# Mutating a nanobody against Methanolacinia acylphosphatase

The starting design is a nanobody modelled with its CDR3 against a helix of Methanolacinia acylphosphatase and its CDR1 reaching toward the neighbouring strand.

Target: MAMAQDTDASGITEEQTPRLKTIEAYVTGKVQGVGFRACVRRIASQLSITGEVMNLEDGRVCIRASGDDIIIDKFLSSLQECPRAHIRDIDIYEKEPMDYEDFEIVRVY

Starting design: QVQLVESGGGLVQVGGSLRLSCVVSGSIFFIMEAGWYRQAPGKRREMVADINKDDSTKYAGSVKGRFTISRDNAKKTSYLQMNNVKPEDTGVYYCRLRLLADYWGQGTQVTVSS

The predicted pose of the binder on its target:
Amino acid sequence: MAMAQDTDASGITEEQTPRLKTIEAYVTGKVQGVGFRACVRRIASQLSITGEVMNLEDGRVCIRASGDDIIIDKFLSSLQECPRAHIRDIDIYEKEPMDYEDFEIVRVY
Amino acid sequence: QVQLVESGGGLVQVGGSLRLSCVVSGSIFFIMEAGWYRQAPGKRREMVADINKDDSTKYAGSVKGRFTISRDNAKKTSYLQMNNVKPEDTGVYYCRLRLLADYWGQGTQVTVSS
Repeated sequence: MAMAQDTDASGITEEQTPRLKTIEAYVTGKVQGVGFRACVRRIASQLSITGEVMNLEDGRVCIRASGDDIIIDKFLSSLQECPRAHIRDIDIYEKEPMDYEDFEIVRVY
Repeated sequence: QVQLVESGGGLVQVGGSLRLSCVVSGSIFFIMEAGWYRQAPGKRREMVADINKDDSTKYAGSVKGRFTISRDNAKKTSYLQMNNVKPEDTGVYYCRLRLLADYWGQGTQVTVSS
């Protein structure tokens, strides 16, 4: 993917930087009680995605992920590989960029 | 790997209709934005229609009222319904899919003849 460059009125070109993206994804399907969160964490670690994953009371799984846009796309598509889980749908919301230290499984009350 | 498979192009008479389809080949479960672009001979690629995650749509002025974009999230498919086609609609139509990054199809030819 090509990096974007800005040129101001003085003609000085700013260096391209990778854009950190943060998403909040809600996963619907057979995704709780099947080892899915552990699988999500493993794939996130393999792809250097940071963030968190948690089970919700309504049976969905929430994933917060930060990283490069192409890598997050790869991360989400790789969730098909999780054994015993059956993903029916993923609803994605872009969020203000946030830099997590690691990828953690968390609980929500 | 994400691949887009376009279909429905071909030859159509002025005033006729075509329906273009764009099916995602590969493992995806979401579409942030879907769109159709076209490139006429000797022209730059231009936006034709776009549908956002919230189902809001945008159209090029030249196709408003004649073309309709839609999608089926369960089938991971977007559609362009082309009605009352005109000679200036001739060109190669490309589907665009935005997950977080952008993905493009190979294009399908639409040729409008009298």

Numbering is sequential along each chain, not by an antibody scheme. Every structure and outcome here is computed, with no affinity measurement behind it.

The binder's L99, L100, A101 and Y103 gather around target D73, while R98 pairs with target E94. Binder F29, F30 and M32 cover a largely hydrophobic patch, and K53 in CDR2 hydrogen-bonds to the backbone of target I92. Each candidate is built on the working design, the best so far.

## R98T+L99D

Binder R98 forms a salt bridge with target E94, close to the like-charged K21, and L99 rests against target D73. The variant shows sharply reduced predicted binding and has no reliable pose. Losing the bridge and placing a carboxylate beside D73 could both contribute.

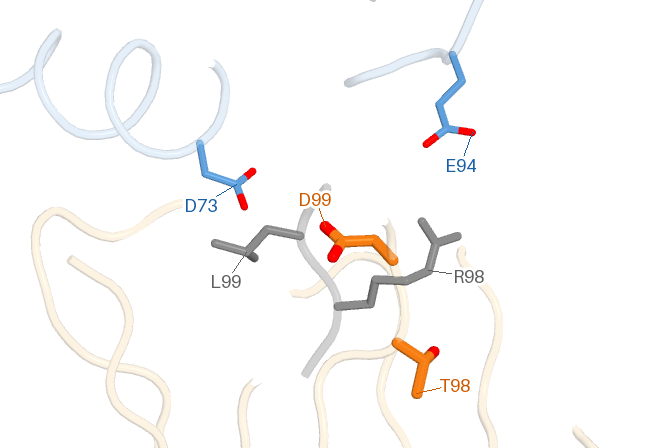
R98T+L99D laid onto the earlier pose near target D73 and E94, with old side chains gray, new ones orange and target residues blue. Only one of the repeated predictions is pictured each time, with dashes for its possible hydrogen bonds; a bond that most other predictions lack is treated as absent in the text.

## M32K+A101R

Binder M32 touches target I92; A101 sits against D69 and I70, its backbone bonded to D73. This form is predicted to perform far worse than the working design, with no convincing placement. Lysine may suit the hydrophobic contact poorly, or arginine may be too bulky despite the acids nearby.

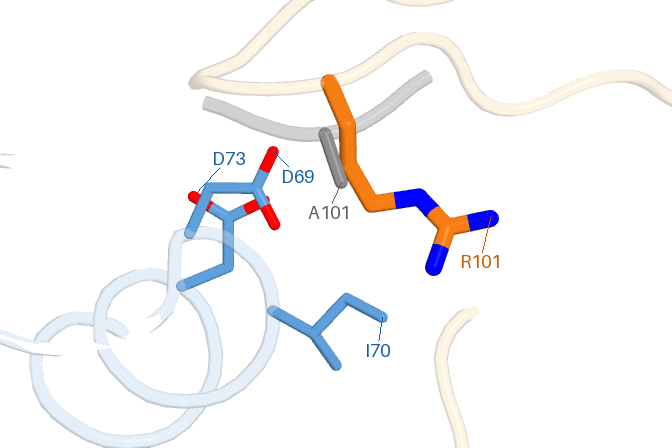
A101R with target D69, I70 and D73.

## F29L+Y103F

Binder F29 lies against target Q80, I87 and I90, and Y103 hydrogen-bonds to D73. With both mutations, predicted binding stays about the same, and neither is kept. L29 retains Q80 and I90, F103 only grazes D73, and binder L100 gains contact there. Neither the ring at 29 nor the hydroxyl at 103 seems essential in this pose.

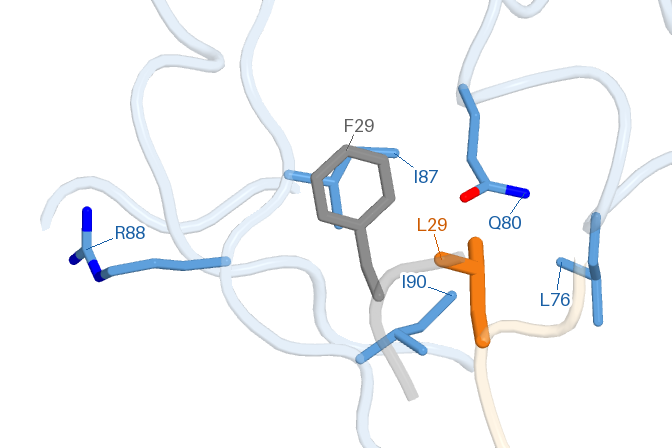
F29L with target Q80, I87 and I90.

## F30Y+S56T

Binder F30 contacts target L76 and I92, while S56 has no steady partner. The pair likely makes a tighter binder and is carried forward. Y30 keeps those contacts and adds a hydrogen bond to D73, which binder L100 now also leans against. T56 makes no steady contact, so the new hydroxyl is the plausible, though unisolated, cause.

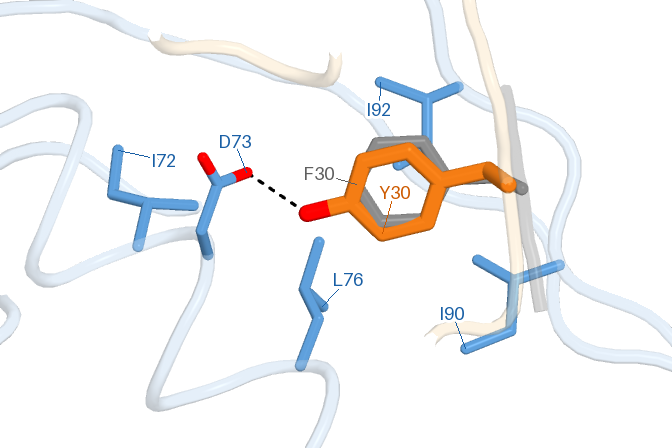
F30Y with target D73, L76 and I92.

## L99F+Y103W

Binder L99 and Y103 both meet target D73. The variant behaves in the model as a severely compromised binder, without a dependable pose. The larger rings may crowd the helix.

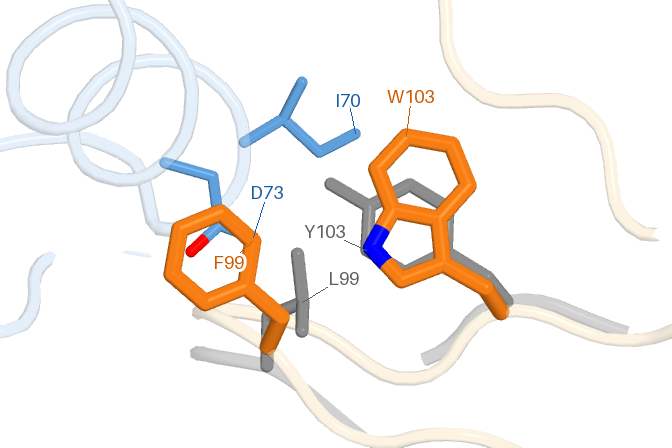
L99F+Y103W laid onto the earlier pose near target I70 and D73.

## L99K+L100N

Binder L99 touches target D73, and L100 nestles among I23, D69, I72, D73 and E94, its backbone bonded to D73. Predicted binding falls steeply, and no trustworthy pose emerges. Polar replacements probably sacrifice hydrophobic packing that a lysine near D73 cannot repay.

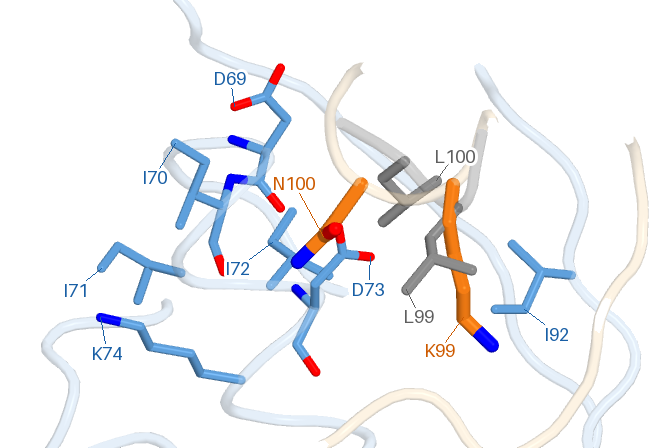
L99K+L100N laid onto the earlier pose near target D69, I72, D73 and I92.

## L100T+Y103K

Binder L100 occupies that niche by target I23 and I72, and Y103 bonds to D73. This form is computed to perform far worse, and its placement is uncertain. Threonine may underfill the niche, though losing the ring at 103 could matter too.

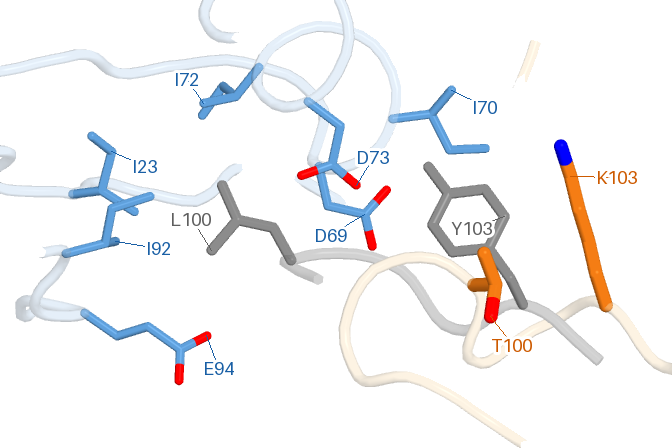
L100T+Y103K laid onto the earlier pose near target I23, I72 and D73.

## A101S

Binder A101 sits against target D69 and I70. With serine there, binding is expected to weaken. These contacts and the backbone bond to D73 persist, so they leave the loss unexplained; partly burying a hydroxyl may be the cost.

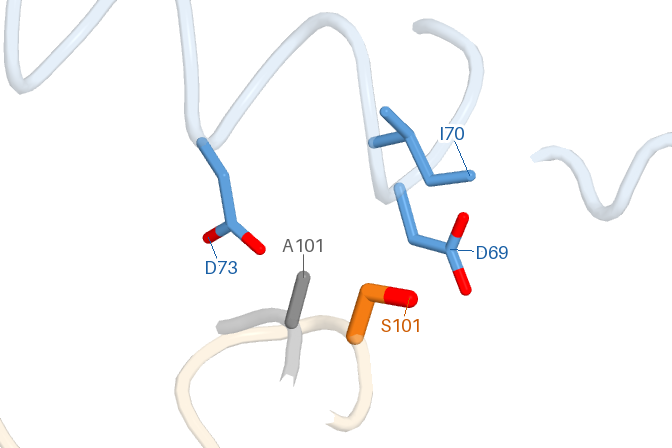
A101S with target D69, I70 and D73.

## R98E

Binder R98 pairs with target E94 near K21. Reversing its charge likely makes a much looser binder, with no credible pose. Repulsion from E94 presumably outweighs any attraction to K21.

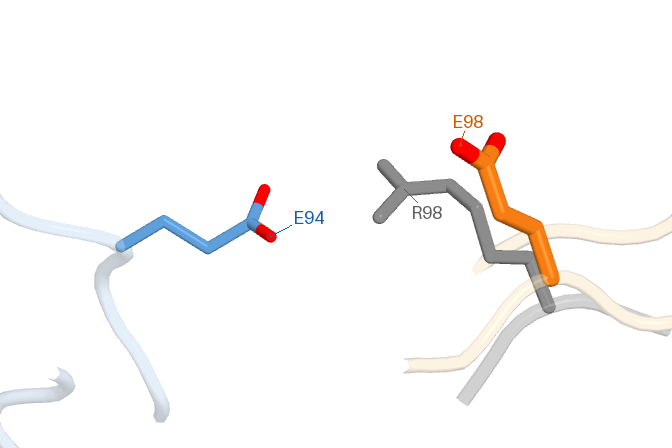
R98E laid onto the earlier pose near target E94.

## S27A

In the working design, binder S27 hydrogen-bonds to target Q80. The alanine variant behaves as an improved binder in the prediction and is kept.

A27 only brushes S77 and Q80, but the pose shifts. Binder I28 settles against those residues, Y30 trades its bond to D73 for one to the backbone of I87, and F29 leaves I87 and I90. Releasing the serine's bond may let CDR1 find a better seat.

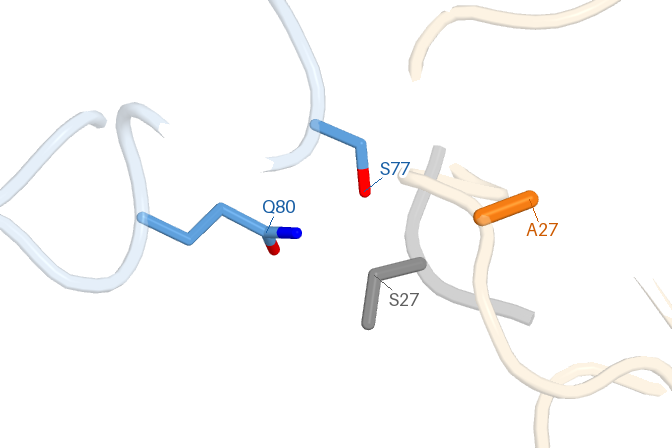
S27A with target S77 and Q80.

## I28D

Binder I28 now lies against target S77 and Q80. The aspartate variant shows reduced predicted binding. D28 retains only S77, Y30 switches from the I87 backbone to Q80, and binder K53 loses a bond to the I90 backbone. Isoleucine's nonpolar bulk probably steadies the loop.

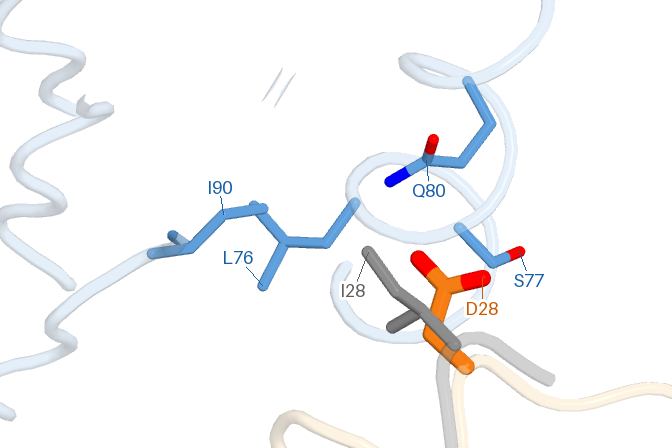
I28D with target S77, Q80 and I90.

## G26N+Y103F

Binder G26 skims target S77, and Y103 bonds to D73. This form is predicted to perform far worse. N26 still skims S77, F103 touches D73 without the bond, and binder L99 moves from D73 to L76. The earlier tolerance of Y103F casts suspicion on losing glycine's flexibility, but the pose has since changed.

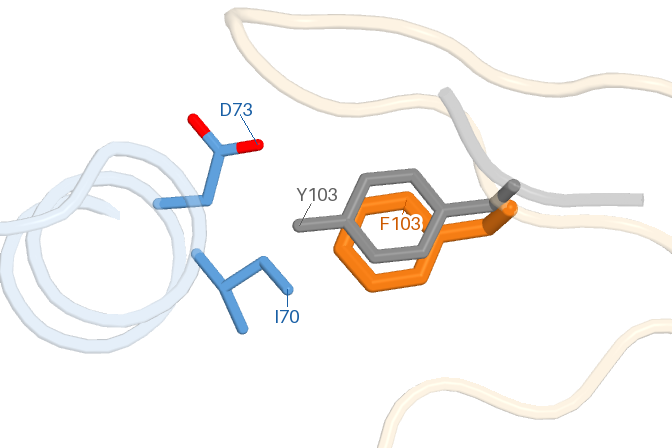
Y103F with target I70 and D73.

## Y30F+D102E

Binder Y30 bonds to the backbone of target I87; D102 has no steady partner. With these mutations, predicted binding strengthens, and both are adopted. F30 rests against R88, binder A101 gains contact with D69, and E102 stays unengaged. The shifted pose may favor a plain ring at 30, though an indirect effect of E102 remains possible.

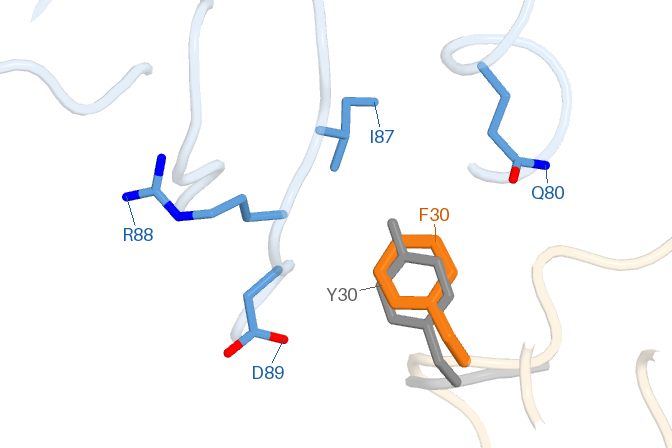
Y30F with target Q80, I87, R88 and D89.

## G26N+A101D

Binder G26 lightly touches target S77, and A101 adjoins D69, I70 and D73. The pair likely makes a far looser binder, lacking a reliable pose. Aspartate should be repelled by the target's acids, but G26N is also suspect.

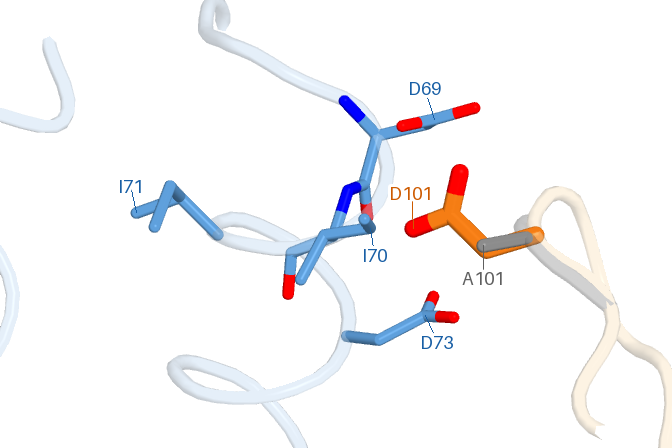
A101D laid onto the earlier pose near target D69, I70 and D73.

## L99V+L100I

Binder L99 spans target D73 and I92, while L100 contacts I23, D69, I72 and E94. The variant behaves as a badly compromised binder in the model.

V99 loses I92, and I100 exchanges I72 and E94 for K21. The pose shifts: binder I28 and F30 leave their partners, F29 returns to Q80 and I90, and F30 to I92. Beta-branching may spoil the fit even with hydrophobicity preserved.

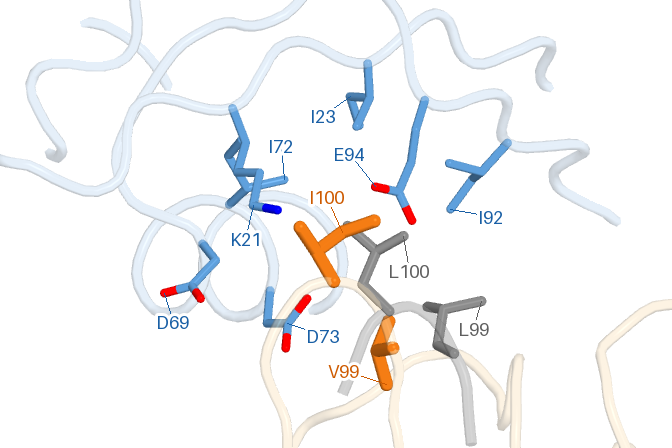
L99V+L100I with target K21, I23, I72, D73 and I92.

## L100R

Binder L100 fills the niche beside target I23 and I72. The arginine variant shows reduced predicted binding. R100 keeps those contacts and the backbone bond to D73, adding salt bridges with D69 and E94. The nearby positive K21 and the cost of desolvating a charge may outweigh those gains.

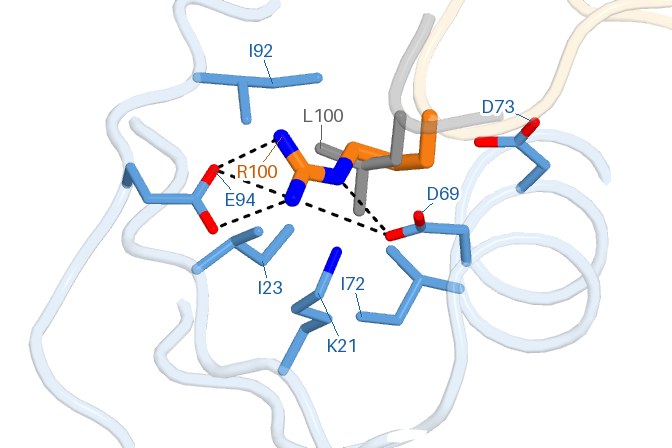
L100R with target K21, I23, D69, I72 and E94.

## I28H+F30Q

Binder I28 contacts target S77 and Q80, and F30 contacts R88. This form is computed to perform far worse. H28 keeps its partners, but Q30 only grazes I87 and R88, and binder K53 loses its bond to the I90 backbone. Reduced hydrophobic packing is a plausible cause.

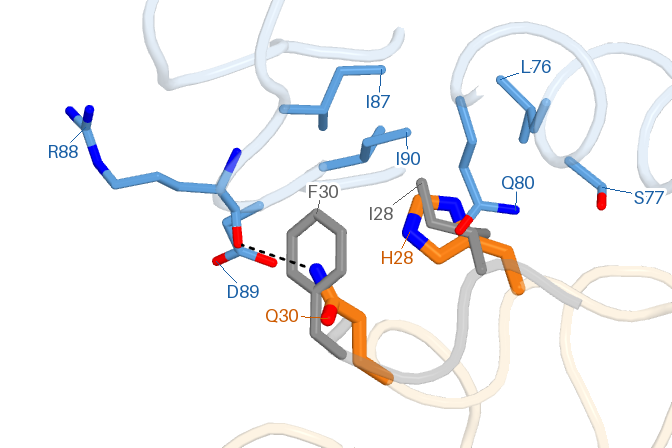
I28H+F30Q with target S77, Q80, I87, R88 and I90.

## The final design and what the target wants

The best design carries S27A+S56T+D102E, with position 30 back to phenylalanine. Its predicted binding is far better than the starting design's, and its interface is modelled with confidence.

Final design: QVQLVESGGGLVQVGGSLRLSCVVSGAIFFIMEAGWYRQAPGKRREMVADINKDDTTKYAGSVKGRFTISRDNAKKTSYLQMNNVKPEDTGVYYCRLRLLAEYWGQGTQVTVSS

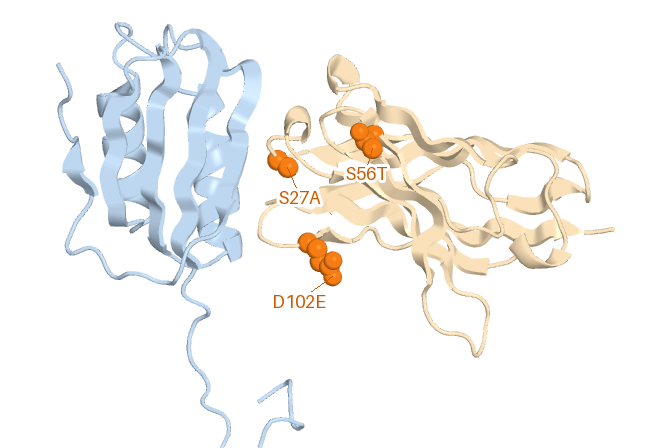
The final complex, target pale blue and binder pale orange, with side chains that differ from the start as orange spheres.

The predictions favor a CDR3 anchored on target D73 through the backbone of binder L100 and A101 and the hydroxyl of Y103. They prefer leucine at 99 and 100, the latter reaching target I23 and I72, and a small nonpolar alanine at 101. Arginine at 98 is worth retaining, although it is not among the final contacts.

In CDR1, they favor alanine at 27, a hydrophobic residue at 28 against target S77 and Q80, and an aromatic ring at 30 against R88. Binder I31 contacts target I90, while K53 bonds to that residue's backbone and forms salt bridges with D89 and D91; neither position was varied.

The changes to avoid are acids at binder 28, 98, 99 or 101, polar or beta-branched replacements for the CDR3 leucines, extra bulk around target D73, and probably asparagine at binder 26, though several were tried only in pairs. Throughout, the predictions seem to reward close fit more than added polar bonds.